Mutating an antibody Fv against a TonB C-terminal domain

The target is a TonB C-terminal domain-containing protein from Bacteria candidate phyla.

Target sequence: MIRRALAVLCLTALVAPCAAQDEVIRLPPIEVRAPYPLVPAQYRDTPLPPYPSAAREQRVEGLVLLDVDVRADGSVGDVRLKRTSGSPELDDAALQTVKRWTFLPAKRGPRAVESWVEVPVKFSLSAR

Starting Fv, with heavy (HC) and light (LC) chains each numbered sequentially: VH: EVQLVESGGGLVQPGGSLRLSCAASGFTISDYDMHWVRQAPGKGLEWVASINPDEDATSYADSVKGRFTISADTSKNTAYLQMNSLRAEDTAVYYCARLSVGNIFDYSFDYWGQGTLVTVSS VL: DIQMTQSPSSLSASVGDRVTITCRASQSIYNFLAWYQQKPGKAPKLLIYSANYLQSGVPSRFSGSRSGTDFTLTISSLQPEDFATYYCQQSLDNVITFGQGTKVEIK

Predicted structure:
């Protein structure tokens, strides 16, 4: 909302009781918008890791927990092992596969932003 | 398209047996984990058993271990639940469900049959 | 076994209301959670998988969220066809467990 500028009353060229001194100059309102919320990254092309043959034969199952750097273009940057499954073969399968994934990147409004996401990779012989 | 059809439910006395069938169409069951989920009258959902037909791997709820056997015949595209030593508490609608695998979090039941009623009563 | 504690057990709401239903897992299950809708005499229908992904064909008024071990199903504006019982389900381990259900009734 725009308020009128200073109103100046020049009653006389002599001692005009110009209300200019009393009138507040109103600037256009500054619109305060809430910051855009972060919309988290989402999986896009995320094929499951192949089950390592040695682990499958030994019936080793587990959960590998990764921290994954999702770049603003949806590609994977760094991948860090946050928690081991207890099996180096499962951990390595998860790490190597996730490096090739793509994501829908996180966004703030229209802007894609880089984000880290926690990615659990489950190896289970009873579920696929 | 994708369809699951259960059959084999009915009335049976305690200690009796039934075999449930789940005929699948629109997909190949060897590509999926198949599950049985039951619901007693007026109660919630209870998972019963699963089979991975490709690995011939099975899992069971504690309430049915030793009494129920899940199996699959991939040539008939059909899963089965053999229920022995039935008890009154086994009275439920038994659903067959397919476990979806689309991403690493996707372990959810995307298709269900309409269910078959098993009543265990004297 | 991982227990899923669902609340409330029932609620009454009017068409147009925002409805929230919660499930709490007894341990971290990450995003291994699904939500189902069930109407009387019908099989359950998948609504949400992976905690916050909308199943194909499900109206966008449904959404899921996670905060630690707490999961929320939200219906932003309740419709007449949404009066049903809702279940959460964990799939972290090989033993699948469901919440007890939440019945959403017309006020």
């Amino acid at each position: 909302m725009i308020r009128r500028a200073l109103a100046v009353l020049c009653l006389t060229a002599l001692v005009a009781p110009c209300a200019a001194q009393d009138e507040v100059i109103r600037l256009p309102p500054i619109e305060v918008r809430a910051p855009y919320p972060l919309v988290p990254a989402q999986y896009r092309d995320t094929p499951l890791p192949p089950y390592p043959s040695a682990a499958r034969e030994q019936r080793v199952e587990g959960l590998v927990l990764l921290d994954v750097d999702v770049r603003a273009d949806g590609s994977v940057g760094d991948v860090r092992l946050k928690r081991t499954s207890g099996s180096p073969e499962l951990d390595d399968a998860a790490l190597q596969t996730v490096k090739r994934w793509t994501f829908l990147p996180a966004k703030r409004g229209p802007r894609a932003v880089e984000s880290w996401v926690e990615v659990p990779v489950k190896f289970s012989l009873s579920a696929r | 398209e994708v369809q699951l059809v259960e059959s084999g439910g009915g009335l049976v006395q305690p200690g009796g047996s039934l075999r449930l069938s789940c005929a699948a169409s629109g997909f190949t069951i060897s590509d999926y984990d198949m599950h049985w989920v039951r619901q007693a009258p007026g109660k919630g959902l209870e998972w019963v058993a699963s089979i991975n037909p490709d690995e011939d791997a099975t899992s069971y709820a504690d309430s049915v271990k030793g009494r129920f056997t899940i199996s699959a015949d991939t040539s008939k595209n059909t899963a089965y639940l053999q229920m022995n030593s039935l008890r009154a508490e086994d009275t439920a609608v038994y659903y067959c469900a397919r476990l979806s695998v689309g991403n690493i979090f996707d372990y959810s039941f995307d298709y269900w049959g309409q269910g078959t009623l098993v009543t265990v009563s004297s | 076994d991982i227990q899923m504690t669902q609340s409330p057990s029932s609620l009454s709401a009017s068409v147009g209301d925002r409805v929230t239903i919660t499930c709490r897992a007894s341990q971290s299950i990450y995003n291994f959670l699904a939500w189902y809708q069930q109407k009387p005499g019908k099989a359950p229908k998948l609504l949400i998988y992976s905690a916050n992904y909308l199943q194909s064909g499900v109206p966008s008024r449904f959404s899921g969220s996670r905060s630690g071990t707490d999961f929320t199903l939200t219906i932003s504006s309740l419709q007449p066809e949404d009066f049903a019982t809702y279940y959460c389900q964990q799939s972290l381990d090989n033993v699948i467990t469901f919440g007890q259900g939440t019945k959403v009734e017309i006020k």

Every structure and outcome here reflects a model's prediction of the interface, not a laboratory measurement.

The first variant combines HC D54P, HC Y107S and LC L92R. In the starting baseline, HC Asp54 forms a salt bridge with target Arg128, HC Tyr107 packs on target Ala127 and Arg128, and LC Leu92 touches target Leu63 and hydrogen-bonds through its backbone to target Lys122. The variant badly underperforms in silico. It has no reliable pose, so the blame cannot be divided.

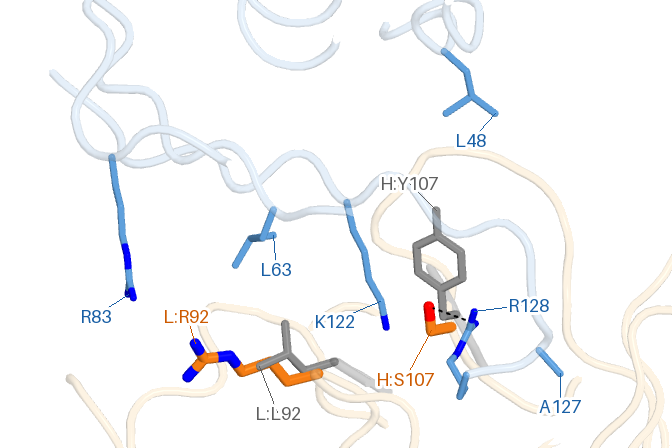
HC Y107S and LC L92R with target Leu63, Lys122, Ala127 and Arg128, showing old side chains in gray, new ones in orange and target residues in blue. In every panel, a dashed line is a polar contact in that particular model; some don't hold up in repeat predictions, and the text doesn't count them.

HC D33S changes a CDR-H1 aspartate that pairs with target Arg128 and both packs on and hydrogen-bonds to target Ala127. This variant is far superior by the score and becomes the baseline. Ser33 hydrogen-bonds to the backbone of target Ser126, while HC Ser59 gains a bond to that residue and HC Asp54 a salt bridge with target Arg56. A small, neutral side chain may let the target's tail settle more comfortably.

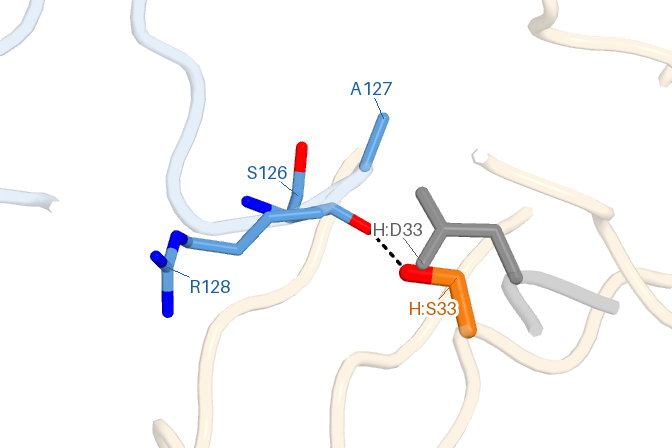
HC D33S with target Ser126, Ala127 and Arg128.

Next come HC N52D, HC Y107E and LC L92Y. HC Asn52 hydrogen-bonds to the backbone of target Leu125, HC Tyr107 rests on target Lys122 and Ala127, and LC Leu92 on target Leu63. Together they underperform by a wide margin in silico. No dependable pose emerges, although lost aromatic packing and the cost of burying new charges are plausible causes.

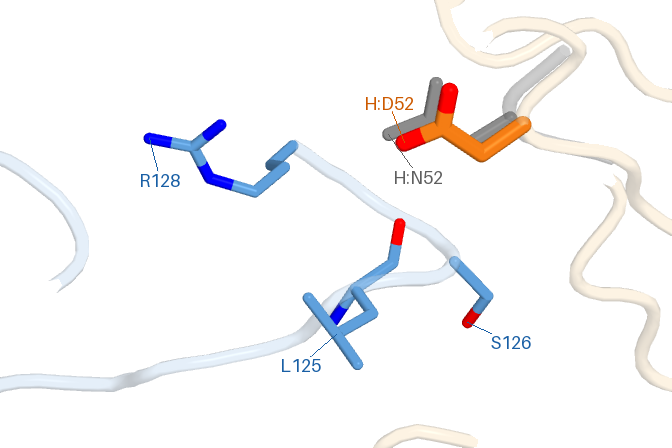
HC N52D, laid onto the baseline's pose, with target Leu125, Ser126 and Arg128.

HC A57Y enlarges a CDR-H2 alanine lying against target Leu125 and Ser126. The score is essentially unchanged, and alanine stays. Tyr57 keeps both contacts and adds a hydrogen bond to target Glu61, but the bonds made by HC Asp54 and Ser59 disappear. There seems to be room for a ring, with no net benefit.

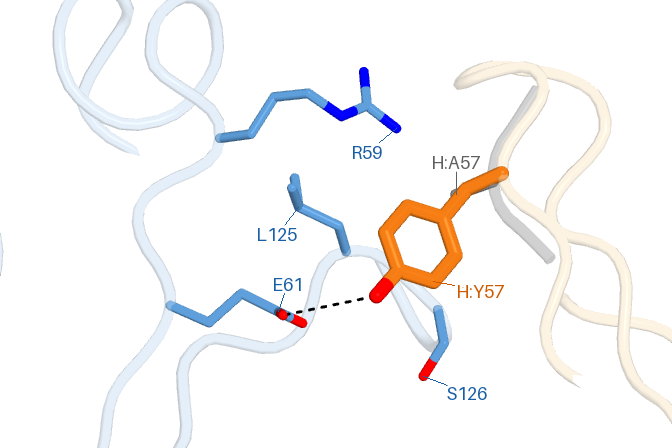
HC A57Y, with the old binder laid onto the new pose, beside target Glu61, Leu125 and Ser126.

LC N94Y replaces a CDR-L3 asparagine that hydrogen-bonds to target Glu61 and Ser124. By the score, the result is far inferior to the baseline. Tyr94 makes neither bond and only grazes target Ser126. This spot probably needs a short polar side chain, as tyrosine holds its hydroxyl much farther from the backbone.

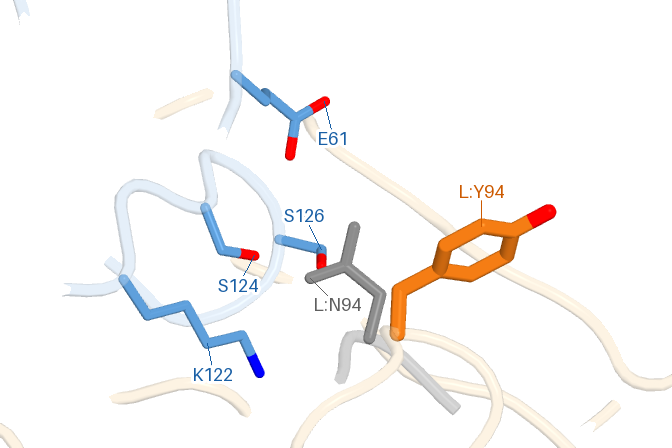
LC N94Y with target Glu61, Ser124 and Ser126.

Another variant joins HC N52Y, HC S59P and LC S91N. The original residues hydrogen-bond to target Leu125, Ser126 and Lys122, respectively, with LC Ser91 using its backbone. The combination falls far below the baseline in silico and yields no trustworthy pose. Proline cannot supply serine's hydroxyl and may distort the backbone, but its effect is not isolated.

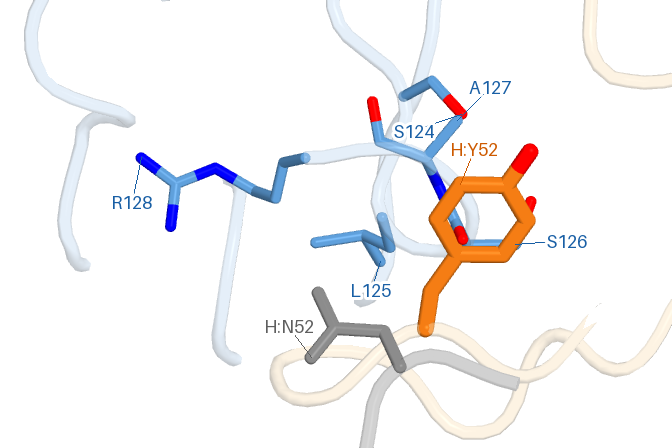
HC N52Y, laid onto the baseline's pose, with target Leu125, Ser126 and Arg128.

HC S33N, HC T58K and LC L92R then go in together. HC Ser33 bonds to the backbone of target Ser126, HC Thr58 only brushes that residue, and LC Leu92 packs on target Leu63. This set is also greatly inferior by the score, with no convincing pose to interpret. Asparagine may restore unwelcome bulk at HC 33, though either added positive charge could matter too.

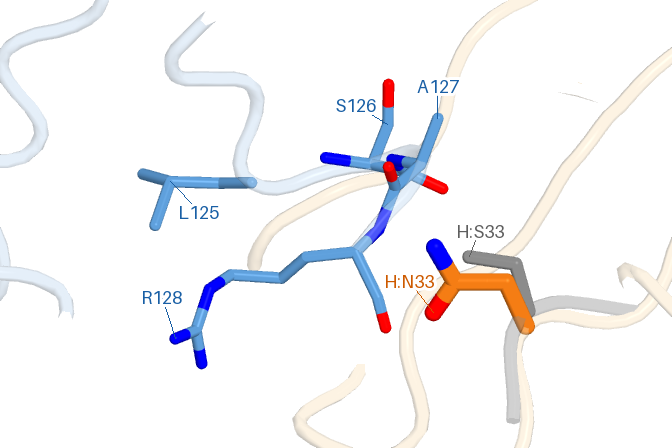
HC S33N, laid onto the baseline's pose, with target Leu125, Ser126, Ala127 and Arg128.

HC L99K puts a charge in place of a CDR-H3 leucine that packs on target Ala127. It underperforms in silico and is dropped. Lys99 makes only faint contact with target Ser126 and Ala127, and new hydrogen bonds from HC Asp31 and Asn52 do not compensate. Alanine's methyl group likely prefers a nonpolar neighbor.

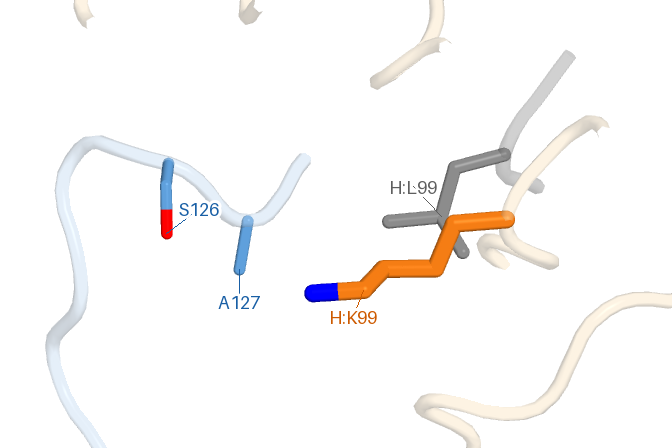
HC L99K with target Ser126 and Ala127.

HC N52Y now appears alone, replacing the asparagine that bonds to the backbone of target Leu125 and touches target Ser126. It is level with the baseline by the score and is not kept. Tyr52 loses the bond but packs on target Ser126 and Arg128, apparently an even trade. The earlier setback involving N52Y therefore probably arose from its companions or from the combination.

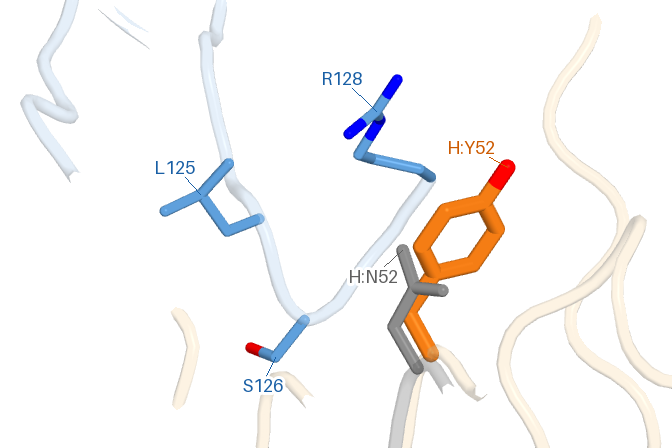
HC N52Y with target Leu125, Ser126 and Arg128.

LC L92W enlarges the leucine resting on target Leu63. In silico, it underperforms severely. Trp92 still touches target Leu63 and makes a backbone hydrogen bond to target Lys122, while a few HC contacts lapse, including Val101 on target Leu48. The bulky ring may nudge the Fv out of position, but the contacts do not clearly explain so large a drop.

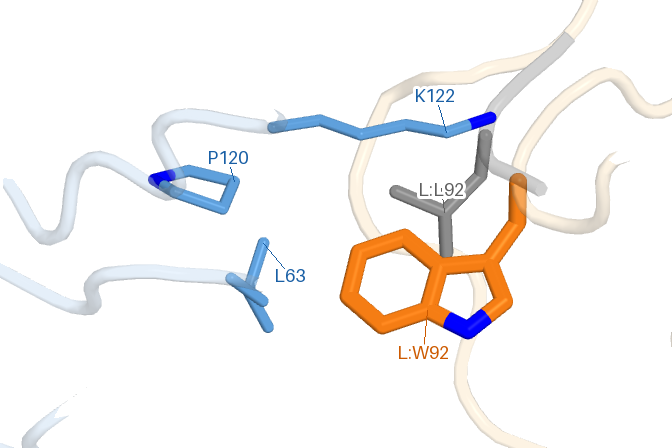
LC L92W with target Leu63, Pro120 and Lys122.

The next mutations are HC E55D, V101G and I104M. HC Glu55 forms a salt bridge with target Arg56 and also contacts target Arg59 and Leu125. HC Val101 packs on target Leu48 and Arg128, and HC Ile104 on target Thr46, Leu48, Trp101 and Val121. The trio proves far inferior by the score. Met104 packs on target Leu48, Pro49, Val121 and Lys122, but the shorter Asp55 keeps only the salt bridge and Gly101 has no steady contact. Those truncations are plausible culprits.

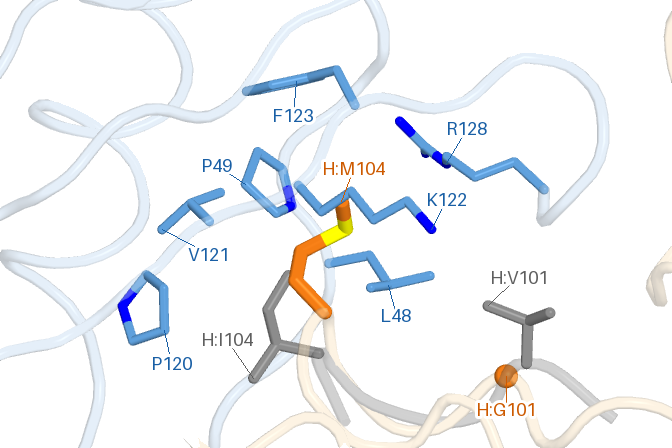
HC I104M and V101G with target Leu48, Pro49, Val121, Lys122 and Arg128.

HC L99K returns alongside HC N103V and LC Y53W. HC Leu99 touches target Ala127, HC Asn103 skims target Thr46 and Leu48, and LC Tyr53 hydrogen-bonds to the backbone of target Tyr43 and Arg44. The variant heavily underperforms in silico, and its pose is uncertain. L99K is already unfavorable alone, and losing the tyrosine hydroxyl may add to the cost.

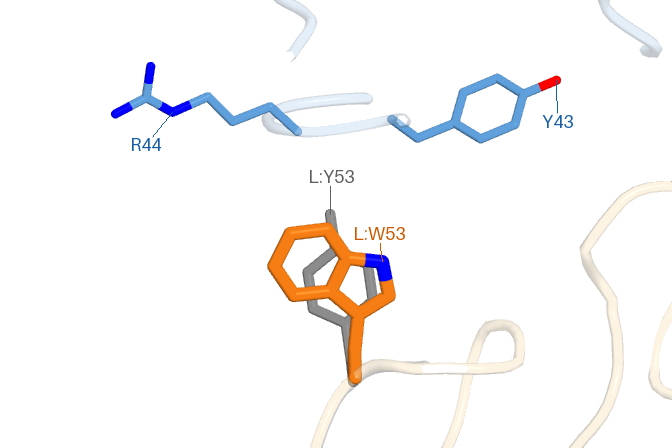
LC Y53W, laid onto the baseline's pose, with target Tyr43 and Arg44.

HC N103G, HC F105M and LC I96F follow. HC Asn103 is marginal at the interface, HC Phe105 packs on target Tyr43 and Pro120, and LC Ile96 has no steady target contact. This variant outperforms the baseline in silico, and all three mutations are carried forward. Gly103 remains peripheral, Met105 keeps both contacts, and LC Phe96 reaches target Ala127. The added packing may help, as may glycine's flexibility, but neither is tested alone.

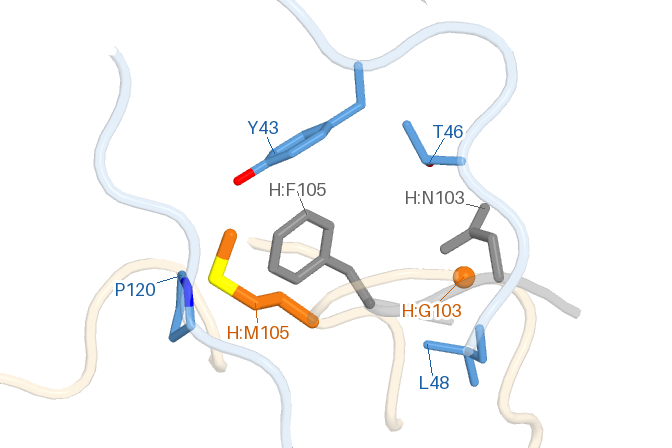
HC F105M and N103G with target Tyr43, Thr46, Leu48 and Pro120.

HC I104M, the reversion HC M105F and LC N31Q are then combined. HC Ile104 packs on target Tyr43, Leu48, Trp101 and Val121, HC Met105 on target Tyr43 and Pro120, and LC Asn31 has no steady partner. Superior by the score, the variant becomes the baseline. Met104 leaves target Tyr43, adds target Pro49 and Lys122, and hydrogen-bonds through its backbone to target Thr46. Phe105 adds target Trp101, LC Gln31 reaches target Tyr43, and LC Tyr30 and Tyr53 gain hydrogen bonds. The three mutations may jointly cover this largely nonpolar surface better.

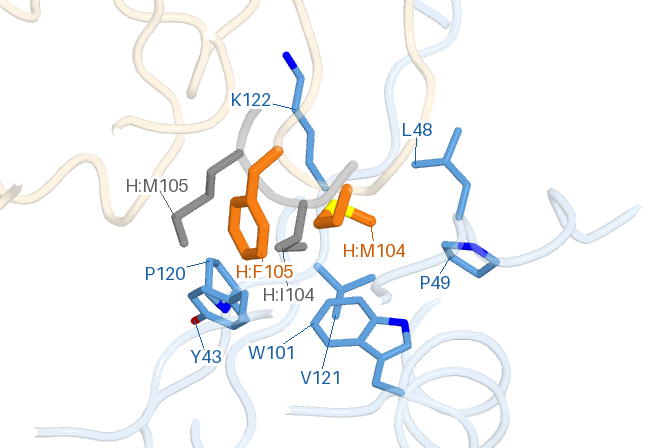
HC I104M and M105F with target Tyr43, Leu48, Pro49, Trp101, Pro120 and Val121.

HC V101G, LC Q31E and LC F96I alter residues that pack on target Leu48 and Arg128, on target Tyr43, and on target Ala127, respectively. The result is inferior by the score. LC Glu31 hydrogen-bonds to target Tyr43, but HC Gly101 and LC Ile96 make no steady contact, and LC Tyr30 loses target Glu118. Lost packing may outweigh the new bond, and the two glutamates may repel each other.

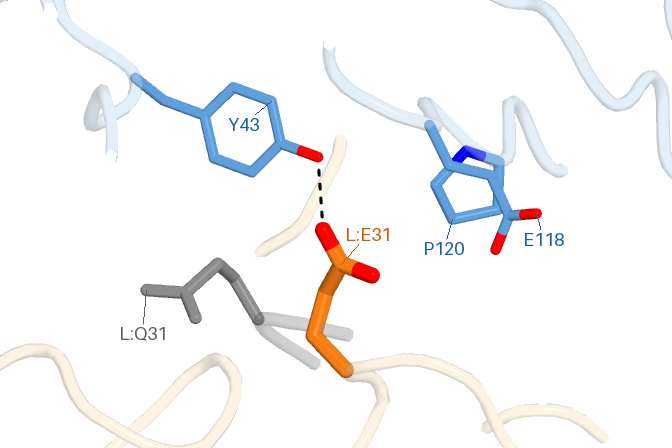
LC Q31E with target Tyr43, Glu118 and Pro120.

A further variant carries HC A57L, S59G and V101L. HC Ala57 packs on target Leu125 and Ser126, HC Ser59 lightly touches the latter, and HC Val101 spans target Leu48 and Arg128. It underperforms the baseline sharply in silico. Leu57 keeps only Leu125, Leu101 only Arg128, and Gly59 has no steady partner. Since tyrosine was tolerated at HC 57, size alone there is an unlikely explanation.

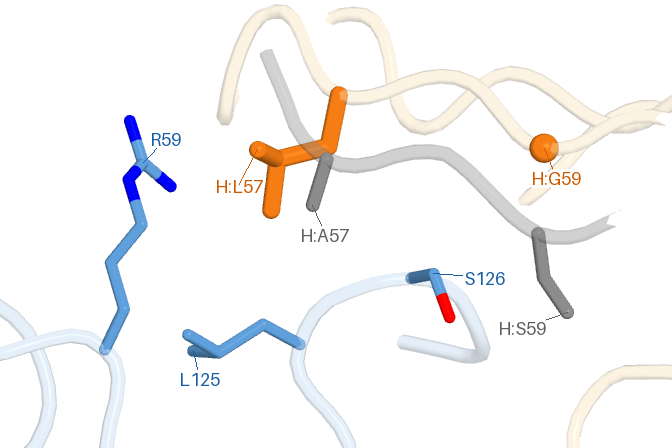
HC A57L and S59G with target Arg59, Leu125 and Ser126.

HC S33N, L99S and F105D change a serine now only loosely touching the target's tail, the leucine on target Ala127, and the phenylalanine on target Tyr43, Trp101 and Pro120. By the score, this variant is much inferior. The pose shifts, Asn33 just grazes target Ser126, and neither Ser99 nor Asp105 holds a contact. Replacing two hydrophobic anchors with polar groups probably unseats CDR-H3.

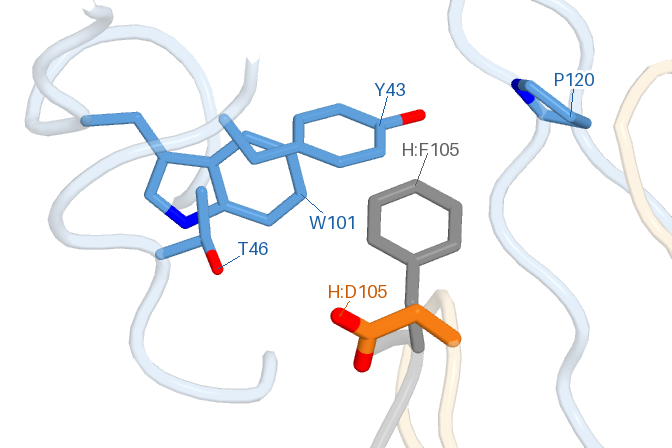
HC F105D with target Tyr43, Thr46, Trp101 and Pro120.

The best design overall is the baseline carrying HC D33S, N103G and I104M with LC N31Q and I96F. It far outperforms the starting Fv in silico, and its interface is predicted with confidence.

Final sequence: VH: EVQLVESGGGLVQPGGSLRLSCAASGFTISDYSMHWVRQAPGKGLEWVASINPDEDATSYADSVKGRFTISADTSKNTAYLQMNSLRAEDTAVYYCARLSVGGMFDYSFDYWGQGTLVTVSS VL: DIQMTQSPSSLSASVGDRVTITCRASQSIYQFLAWYQQKPGKAPKLLIYSANYLQSGVPSRFSGSRSGTDFTLTISSLQPEDFATYYCQQSLDNVFTFGQGTKVEIK

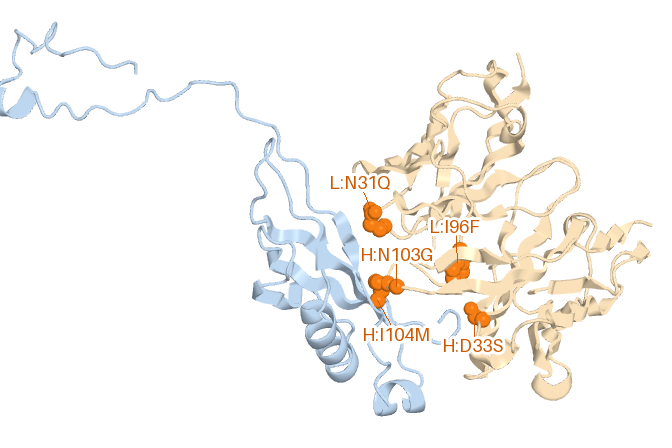
The final complex, with the target in pale blue, the binder in pale orange and side chains that differ from the start as orange spheres.

The predictions favor hydrophobic CDR-H3 side chains against the surface formed by target Tyr43, Leu48, Trp101, Pro120 and Val121: valine at HC 101, methionine at HC 104 and phenylalanine at HC 105. LC Tyr30, Gln31 and Phe32 extend this coverage, and LC Tyr53 bonds to the target backbone. Around target Ala127, the favored arrangement is nonpolar packing from HC Leu99, HC Tyr107 and LC Phe96, with a small serine at HC 33. That serine is the only retained mutation whose benefit is shown alone.

Elsewhere, the predictions favor a short polar side chain at LC 94 near target Ser124 and leucine at LC 92 against target Leu63, with HC Glu55 retained opposite target Arg56. HC 52 and 57 each tolerate tyrosine without gain. The clearest things to avoid are large aromatics at LC 92 and 94, and lysine or aspartate at HC 99 and 33, respectively. Combined variants also argue, less directly, against glycine at HC 101 and a negative charge at HC 105.